Nanobody recognition of a CRS1 / YhbY domain

The target is a CRS1 / YhbY superfamily domain from Verrucomicrobiota.

Target sequence: MNLLSSKEKAELRGAAQRLKPAIHIGKNGLGEPVVLEIRKAFERDELIKIDFKAERPEIESMSLEIERKTQSQCVGGVGKKRSFHRKMPEPLAEG

Starting nanobody, numbered sequentially along the chain: QLQLVETGGGLVKPGGSLRLSCVVSGFTYSTRYMAWVRQAPGKELEWVSSIDRGSGSTYYEDSVKGRFTISTDNAKNTLYLQMSSLKPEDTAVYYCARTLRLVSYSVAGILHWGQGTQVTVSS

Predicted complex (target, then binder):
């Protein structure tokens, strides 16, 4: 996994401002079904935004867990939203 | 680092053809979703065409459908736009773009653009 530079994270935060949240994490927190939902979202999107119904310390804790469990990197956010990047595999084109 | 280098622009008469090329280099972001966008003088940026290199699906803005063809050479990491039946209205700077998700009907979500190549269609 290639770590994003500060410049790259800033670029991705800029792009994320225009996104709608793809996933909403409610009072039940980060369970296995939510982790699978995030993994599925990364199948078609390289940058996703998540909206949290939680306070900031919990958001920070869940963000670290999301990074670990989905092999992604948090690029930041505002309020109760955070965005995550995971590079998609390069296509192997045969024609 | 990511670089997008467009070539192939020029001056052409109405009805003529041009082929634009874009060489993509860099490692941080996927090149799965690519697009062409353009900006005519005094106008806003306009989406032209997109390709999902994973599925092979292609998409076109209505005014260019049937006249323009987007394609890739994955071995050379190169994106192409074959333009035919060119009209004066196609005059613009054309940009190769890489996107984090499939883009159509809008320029929203475009993260990286090249420096552009000028296409001028005039008598």
């Amino acid at each position: 996994m290639n770590l994003l530079s500060s410049k790259e994270k800033a670029e991705l935060r800029g792009a994320a401002q225009r996104l709608k949240p793809a996933i909403h994490i409610g009072k039940n927190g980060l369970g296995e079904p939510v982790v699978l939902e995030i993994r599925k979202a990364f199948e078609r999107d390289e940058l996703i935004k998540i909206d949290f119904k939680a306070e900031r310390p919990e958001i920070e804790s869940m963000s670290l867990e999301i990074e670990r469990k989905t092999q992604s990197q948090c690029v930041g956010g505002v309020g109760k939203k955070r965005s995550f990047h995971r590079k998609m595999p390069e296509p192997l084109a045969e024609g | 680092q990511l670089q997008l280098v467009e070539t192939g622009g020029g001056l052409v008469k109405p009805g003529g053809s041009l082929r634009l090329s874009c060489v993509v280099s860099g490692f941080t972001y996927s090149t799965r979703y690519m697009a062409w966008v353009r900006q005519a003088p005094g106008k806003e940026l306009e989406w032209v065409s997109s390709i999902d290199r994973g599925s092979g699906s292609t998409y076109y803005e209505d005014s260019v459908k049937g006249r323009f063809t987007i394609s890739t050479d994955n071995a050379k990491n190169t994106l192409y736009l074959q333009m035919s039946s060119l009209k004066p209205e196609d005059t613009a700077v054309y940009y190769c773009a890489r996107t984090l998700r499939l883009v159509s009907y809008s320029v929203a979500g475009i993260l990286h653009w090249g420096q552009g190549t000028q296409v001028t269609v005039s008598s």

All structures here are predicted, and every verdict on binding is computed from their interfaces rather than measured.

Design 1. Thr31Asp in CDR1 and Leu102Arg in CDR3 alter the starting nanobody, which has no reliable pose and hence no assignable contacts. The variant's predicted affinity is lower. It also fails to dock convincingly, leaving the decline unexplained, and the start remains the working design.

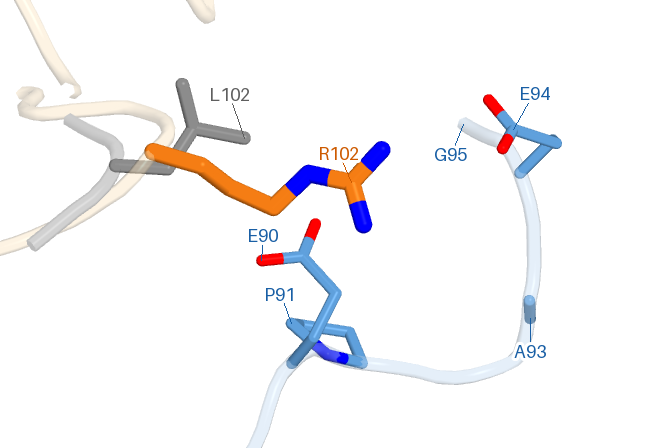
Leu102Arg (old side chain gray, new orange) with target Glu90, Pro91 and Glu94 (blue), the old binder overlaid on the new pose. Only one of the repeated predictions is pictured each time, with dashes for its possible hydrogen bonds; a bond that most other predictions lack is treated as absent in the text.

Design 2. Tyr33Lys, Gly54Pro and Arg101Asn change one residue in each CDR, none with known partners. Binding is evaluated for the trio, which is predicted to hurt it. The pose stays uncertain and offers no reason, and the mutations are dropped.

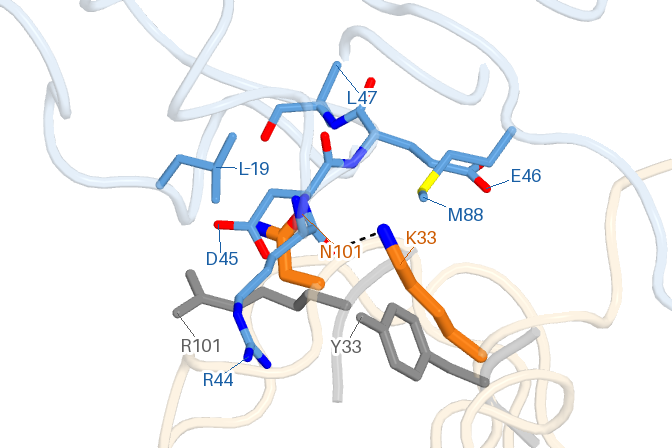
Arg101Asn and Tyr33Lys with target Leu19, Arg44, Asp45 and Met88.

Design 3. Thr31Tyr, Arg32Ile and Leu111Asn likewise replace residues without established contacts. Given these mutations, the binder is expected to bind worse. No dependable pose emerges to show why, and the start is retained.

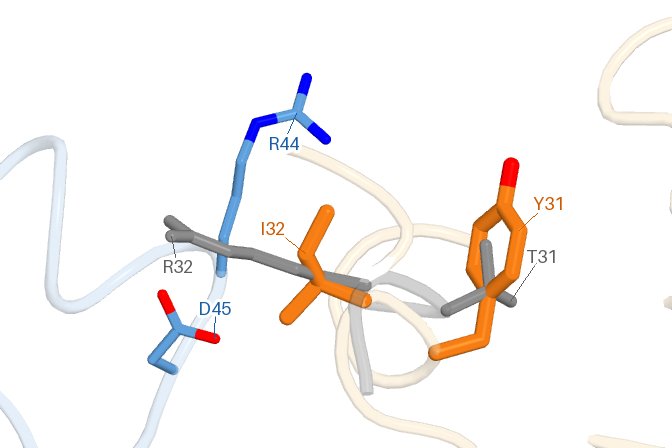
Arg32Ile and Thr31Tyr with target Arg44 and Asp45, the old binder overlaid on the new pose.

Design 4. Leu102Arg, Ser106Asp and Ala108Gly all lie in CDR3, as yet unplaced on the target. With this set, predicted binding improves greatly. Arg102 rests against target Arg44 and makes a backbone hydrogen bond to Asp45. Binder Asp106 hydrogen-bonds to the backbone of target Lys20, a natural role for a carboxylate, while Gly108 grazes target Ala15, Arg18 and Leu19. Since Arg102 yields no settled pose in design 1, one or both of its new companions probably contribute. All three enter the working design.

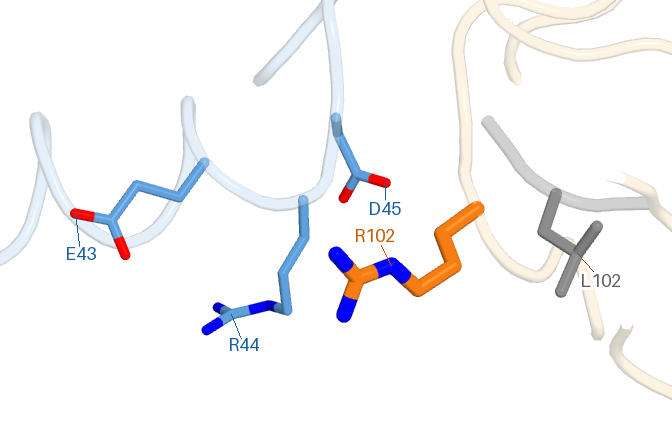
Leu102Arg with target Glu43, Arg44 and Asp45.

Design 5. The mutations are Tyr33Trp, Arg53Asn and Leu100Phe. Tyr33 contacts target Arg44 and Met88, hydrogen-bonding to the former's backbone, and Arg53 skims target Glu90. Leu100 lies against target Glu46 and Leu47, pairing backbones with Glu46. In predicted binding, the variant is severely impaired and is discarded. The pose dissolves, possibly because the larger side chains at 33 and 100 do not fit.

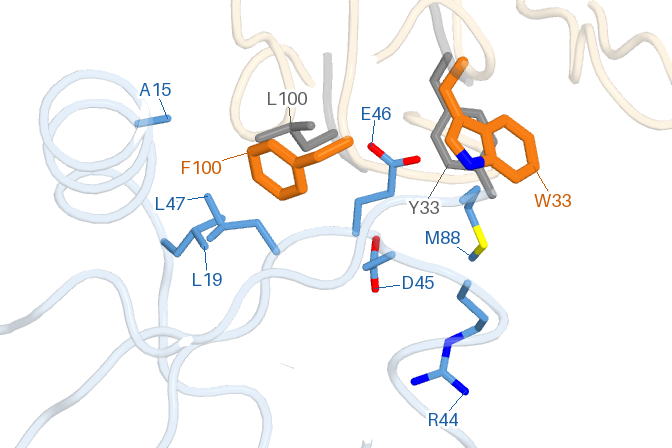
Leu100Phe and Tyr33Trp with target Arg44, Glu46, Leu47 and Met88.

Design 6. Ser30Phe and Thr31Asp replace a CDR1 serine that brushes target Lys87 and Glu90 and a threonine with no steady partner. Predicted affinity is higher than the working design's. Phe30 nestles against target Leu4, Glu8, Leu12 and His85, and Asp31 forms a salt bridge with target Lys87, despite the like charge of nearby Glu90. Binder Tyr29 also gains target Leu4 and Lys87, and binder Leu100 gains target Leu12. Nonpolar burial and charge pairing may both help, and both mutations are carried forward.

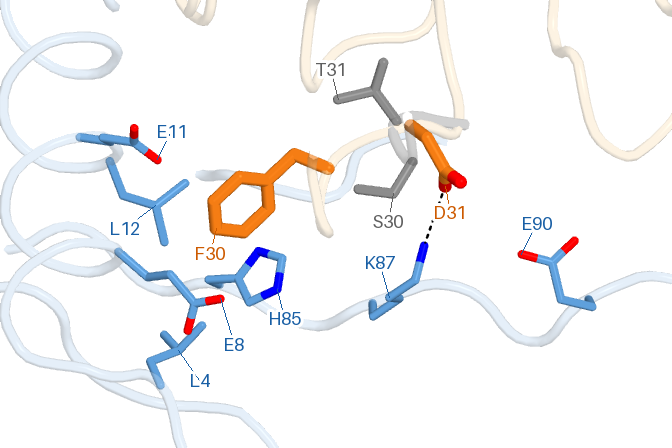
Ser30Phe and Thr31Asp with target Leu4, Leu12, His85 and Lys87, the old binder overlaid on the new pose.

Design 7. Phe30Ser, Arg102Asp and Val103Ile replace the ring beside target Leu4 and Leu12, the arginine against target Arg44, and a valine lightly touching target Asp45. On evaluation, they badly hurt predicted binding and are rejected. No credible pose remains. Asp102 might be repelled by target Asp45, although its effect is not isolated.

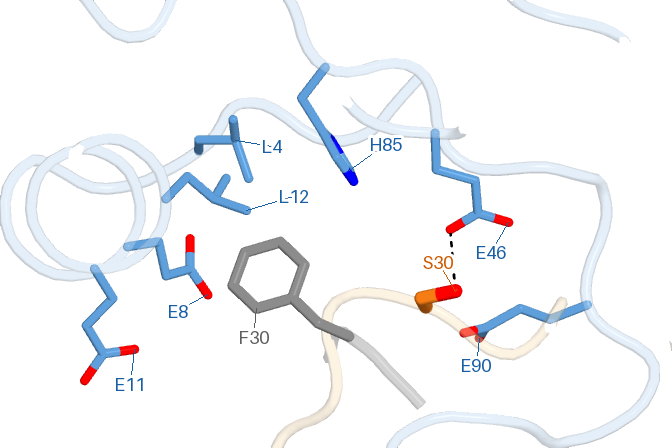
Phe30Ser with target Leu4, Glu8, Leu12 and His85.

Design 8. Leu100Tyr alters the contact with target Leu12, Glu46 and Leu47, and Arg102Ile the contact with target Arg44 and Asp45. If the binder receives both, it is expected to bind far worse, so neither is kept. Docking becomes unreliable. Tyrosine may be too bulky, or a β-branched isoleucine may distort the loop.

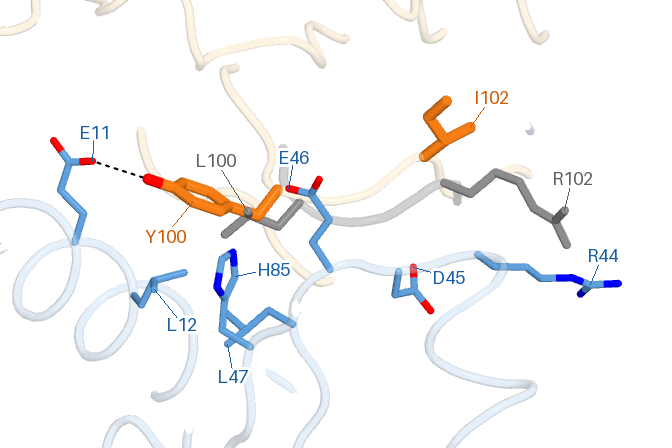
Leu100Tyr and Arg102Ile with target Leu12 and Arg44 through Leu47.

Design 9. Phe30Ser removes the ring from target Leu4, Glu8, Leu12 and His85, while Asp52Asn changes a CDR2 residue with no lasting contact. For this pair, predicted binding is essentially unaffected, and the working design stands. Ser30 hydrogen-bonds to target Glu46, and Asn52 remains unengaged. Binder Tyr29 trades packing against target Lys87 for hydrogen bonds to Glu11 and the Glu8 backbone. These gains may offset the missing ring, the lost Asp31 salt bridge and the lost contact of binder Arg32 with target Glu46.

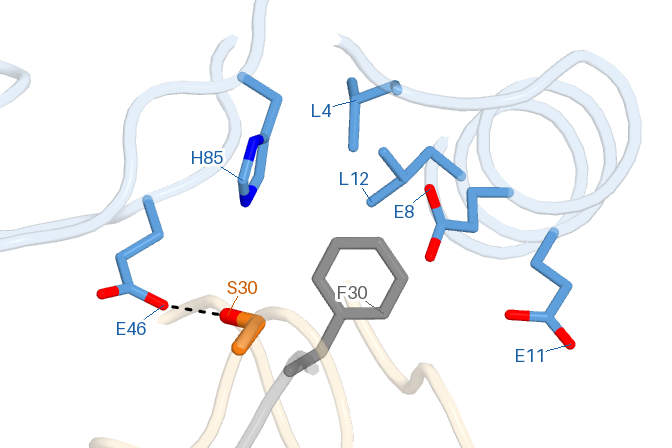
Phe30Ser with target Glu8, Glu11, Leu12 and Glu46.

Design 10. Leu100Ile, Val107Glu and Leu111Trp fall in CDR3. Leu100 meets target Leu12, Glu46 and Leu47, Val107 just reaches target Arg18, and Leu111 sits on the target helix at Glu11, Leu12 and Ala15. As modelled, binding is greatly impaired, and the variant is set aside. It has no trustworthy pose, perhaps because one or both leucine sites are selective for shape as well as hydrophobicity.

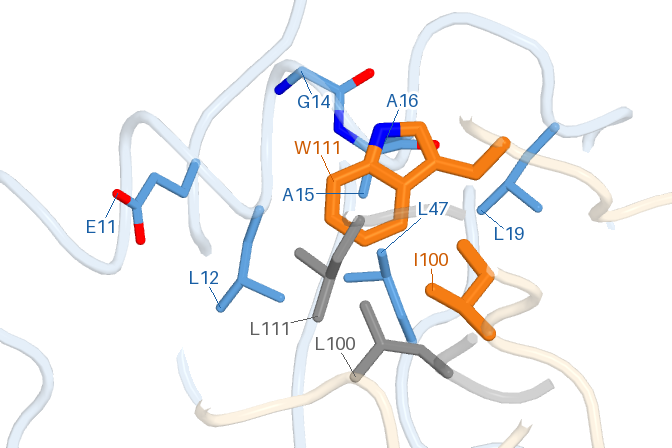
Leu100Ile and Leu111Trp with target Glu11, Leu12, Ala15 and Leu47.

Design 11. Arg32Tyr replaces a residue that lies along target Glu46 and Met88 and hydrogen-bonds to the Pro89 backbone, while Asp106Ser removes the carboxylate at target Lys20. Predicted affinity is far below that of the working design, which is retained. The binder can no longer be placed with confidence, plausibly because two hydrogen-bonding anchors change together.

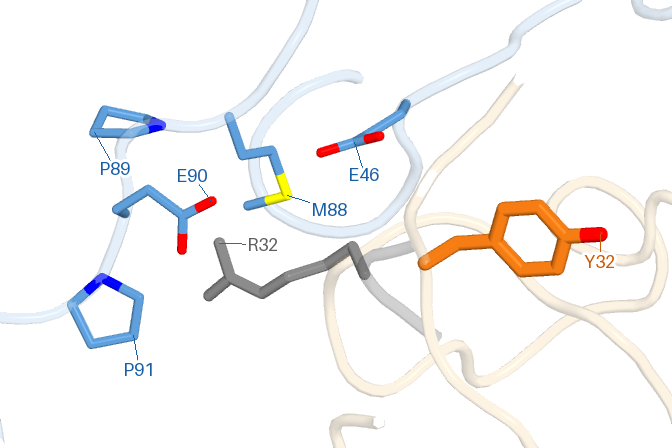
Arg32Tyr with target Glu46, Met88 and Pro89.

Design 12. Phe30Ser, Asp31Thr and Arg32Tyr alter the CDR1 stretch spanning target Leu12, Lys87 and Pro89. When binding is computed, they hurt it severely and are dropped. No stable pose is found. The sequence differs from the well-docked design 4 only by Arg32Tyr, which implicates that mutation: tyrosine probably cannot reproduce arginine's flexible reach to the target backbone.

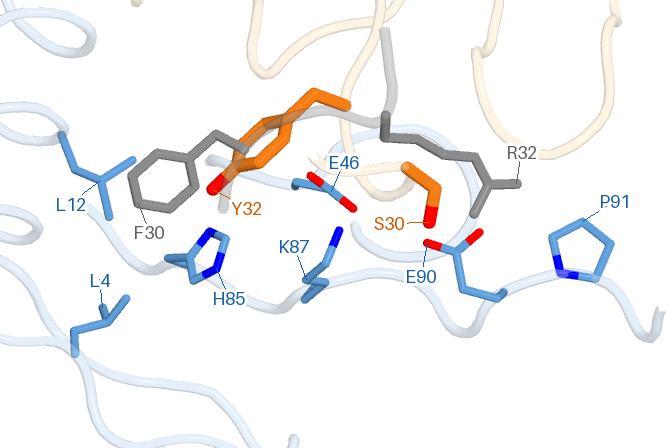
Arg32Tyr and Phe30Ser with target Leu12, Glu46 and Lys87, the variant overlaid on the earlier pose.

Design 13. The mutations are Gly54Met, Arg102Trp and Asp106Glu. Gly54 grazes target Glu90 and Pro91, Arg102 engages target Arg44 and Asp45, and Asp106 holds target Lys20. With all three, the binder is expected to bind much worse, and none is adopted. The pose is indeterminate. Each side chain grows, so crowding is plausible, but its location is unknown.

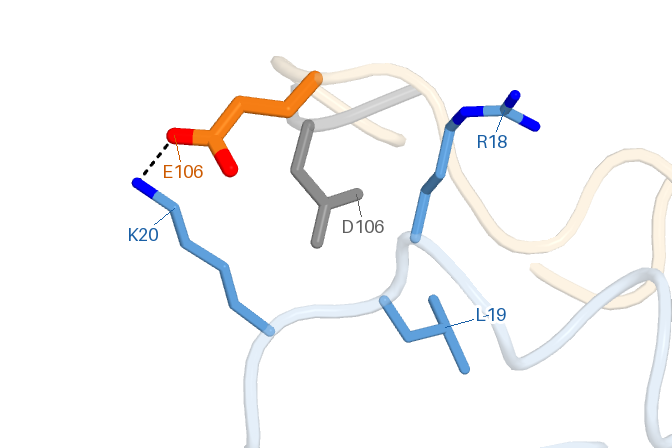
Asp106Glu with target Arg18, Leu19 and Lys20.

Design 14. Arg102Ala shortens the side chain on target Arg44, and Gly109Trp replaces a glycine whose backbone hydrogen-bonds to that of target Ala15. Here predicted binding suffers heavily, and the pair is rejected. The binder shifts: Trp109 lies against target Leu19 and Asp45 without the Ala15 bond, while Ala102 still touches target Arg44 and pairs with its backbone. Binder Arg98 gains a salt bridge to target Glu46, but Phe30 leaves target Leu4 and Glu8. The indole may lever the binder out of place, though the alanine could share responsibility.

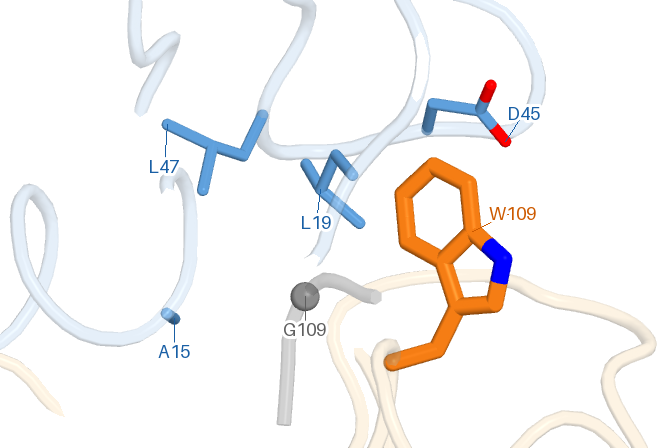
Gly109Trp with target Ala15, Leu19, Asp45 and Leu47.

Design 15. Tyr33Glu, Ser55Tyr and Arg101Ile involve all three loops. Tyr33 engages the target's Arg44 backbone and Met88, Ser55 brushes target Pro91, and Arg101 contacts target Leu19 and forms a salt bridge with Asp45. In terms of predicted binding, the variant is strongly impaired and is not kept. It lacks a convincing pose. Adding an acid and removing a base near target Asp45 and Glu46 is probably unfavorable.

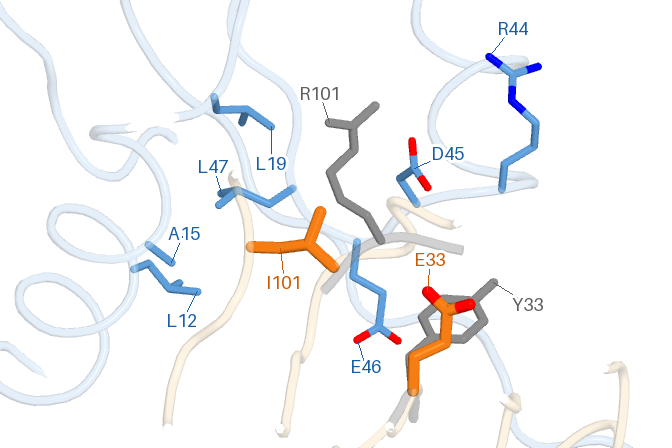
Arg101Ile and Tyr33Glu with target Leu19, Arg44 and Asp45, the variant overlaid on the earlier pose.

Design 16. Leu100Val shortens the side chain against target Leu12, Glu46 and Leu47, and Asp106Trp replaces the partner of target Lys20. Predicted affinity is much lower, and the working design stays. No reliable pose survives. Valine may fall short of the target leucines, and tryptophan cannot accept a hydrogen bond as aspartate does.

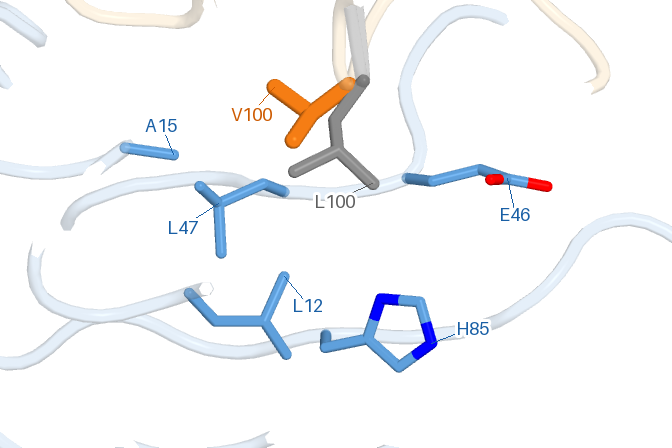
Leu100Val with target Leu12, Glu46 and Leu47, the variant overlaid on the earlier pose.

The best overall is design 6, carrying Ser30Phe, Thr31Asp, Leu102Arg, Ser106Asp and Ala108Gly. Its interface is confidently modelled, and it is predicted to bind far better than the start.

Final sequence: QLQLVETGGGLVKPGGSLRLSCVVSGFTYFDRYMAWVRQAPGKELEWVSSIDRGSGSTYYEDSVKGRFTISTDNAKNTLYLQMSSLKPEDTAVYYCARTLRRVSYDVGGILHWGQGTQVTVSS

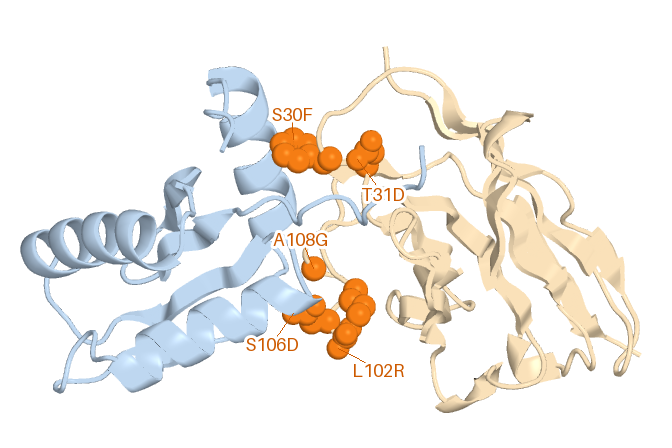
The final complex, with the target pale blue, the binder pale orange and side chains that differ from the start as orange spheres.

The predictions favor an interface carried by CDR3 and CDR1. In CDR3, they favor leucines at 100 and 111 against the target's Leu12, Ala15 and Leu47, arginines at 101 and 102 beside target Asp45 and Arg44, and aspartate at 106 for the target's Lys20 backbone. Glycines at 108 and 109 lie close to target Ala15.

In CDR1, the clearest preference is for arginine over tyrosine at 32, reaching the backbone of target Pro89. Binder Tyr29 and Tyr33 add packing and hydrogen bonds. Phe30 and Asp31 help as a pair, although serine at 30 does about as well when accompanied by Asp52Asn.

The predictions disfavor aromatic or β-branched residues at binder position 100, tryptophan at 109 or 111, and replacement of Tyr33, Arg101, Arg102 or Asp106. These cautions come from combined mutations, so each is provisional. Together they suggest that this target wants closely fitted side chains that leave its backbone hydrogen bonds with the binder intact.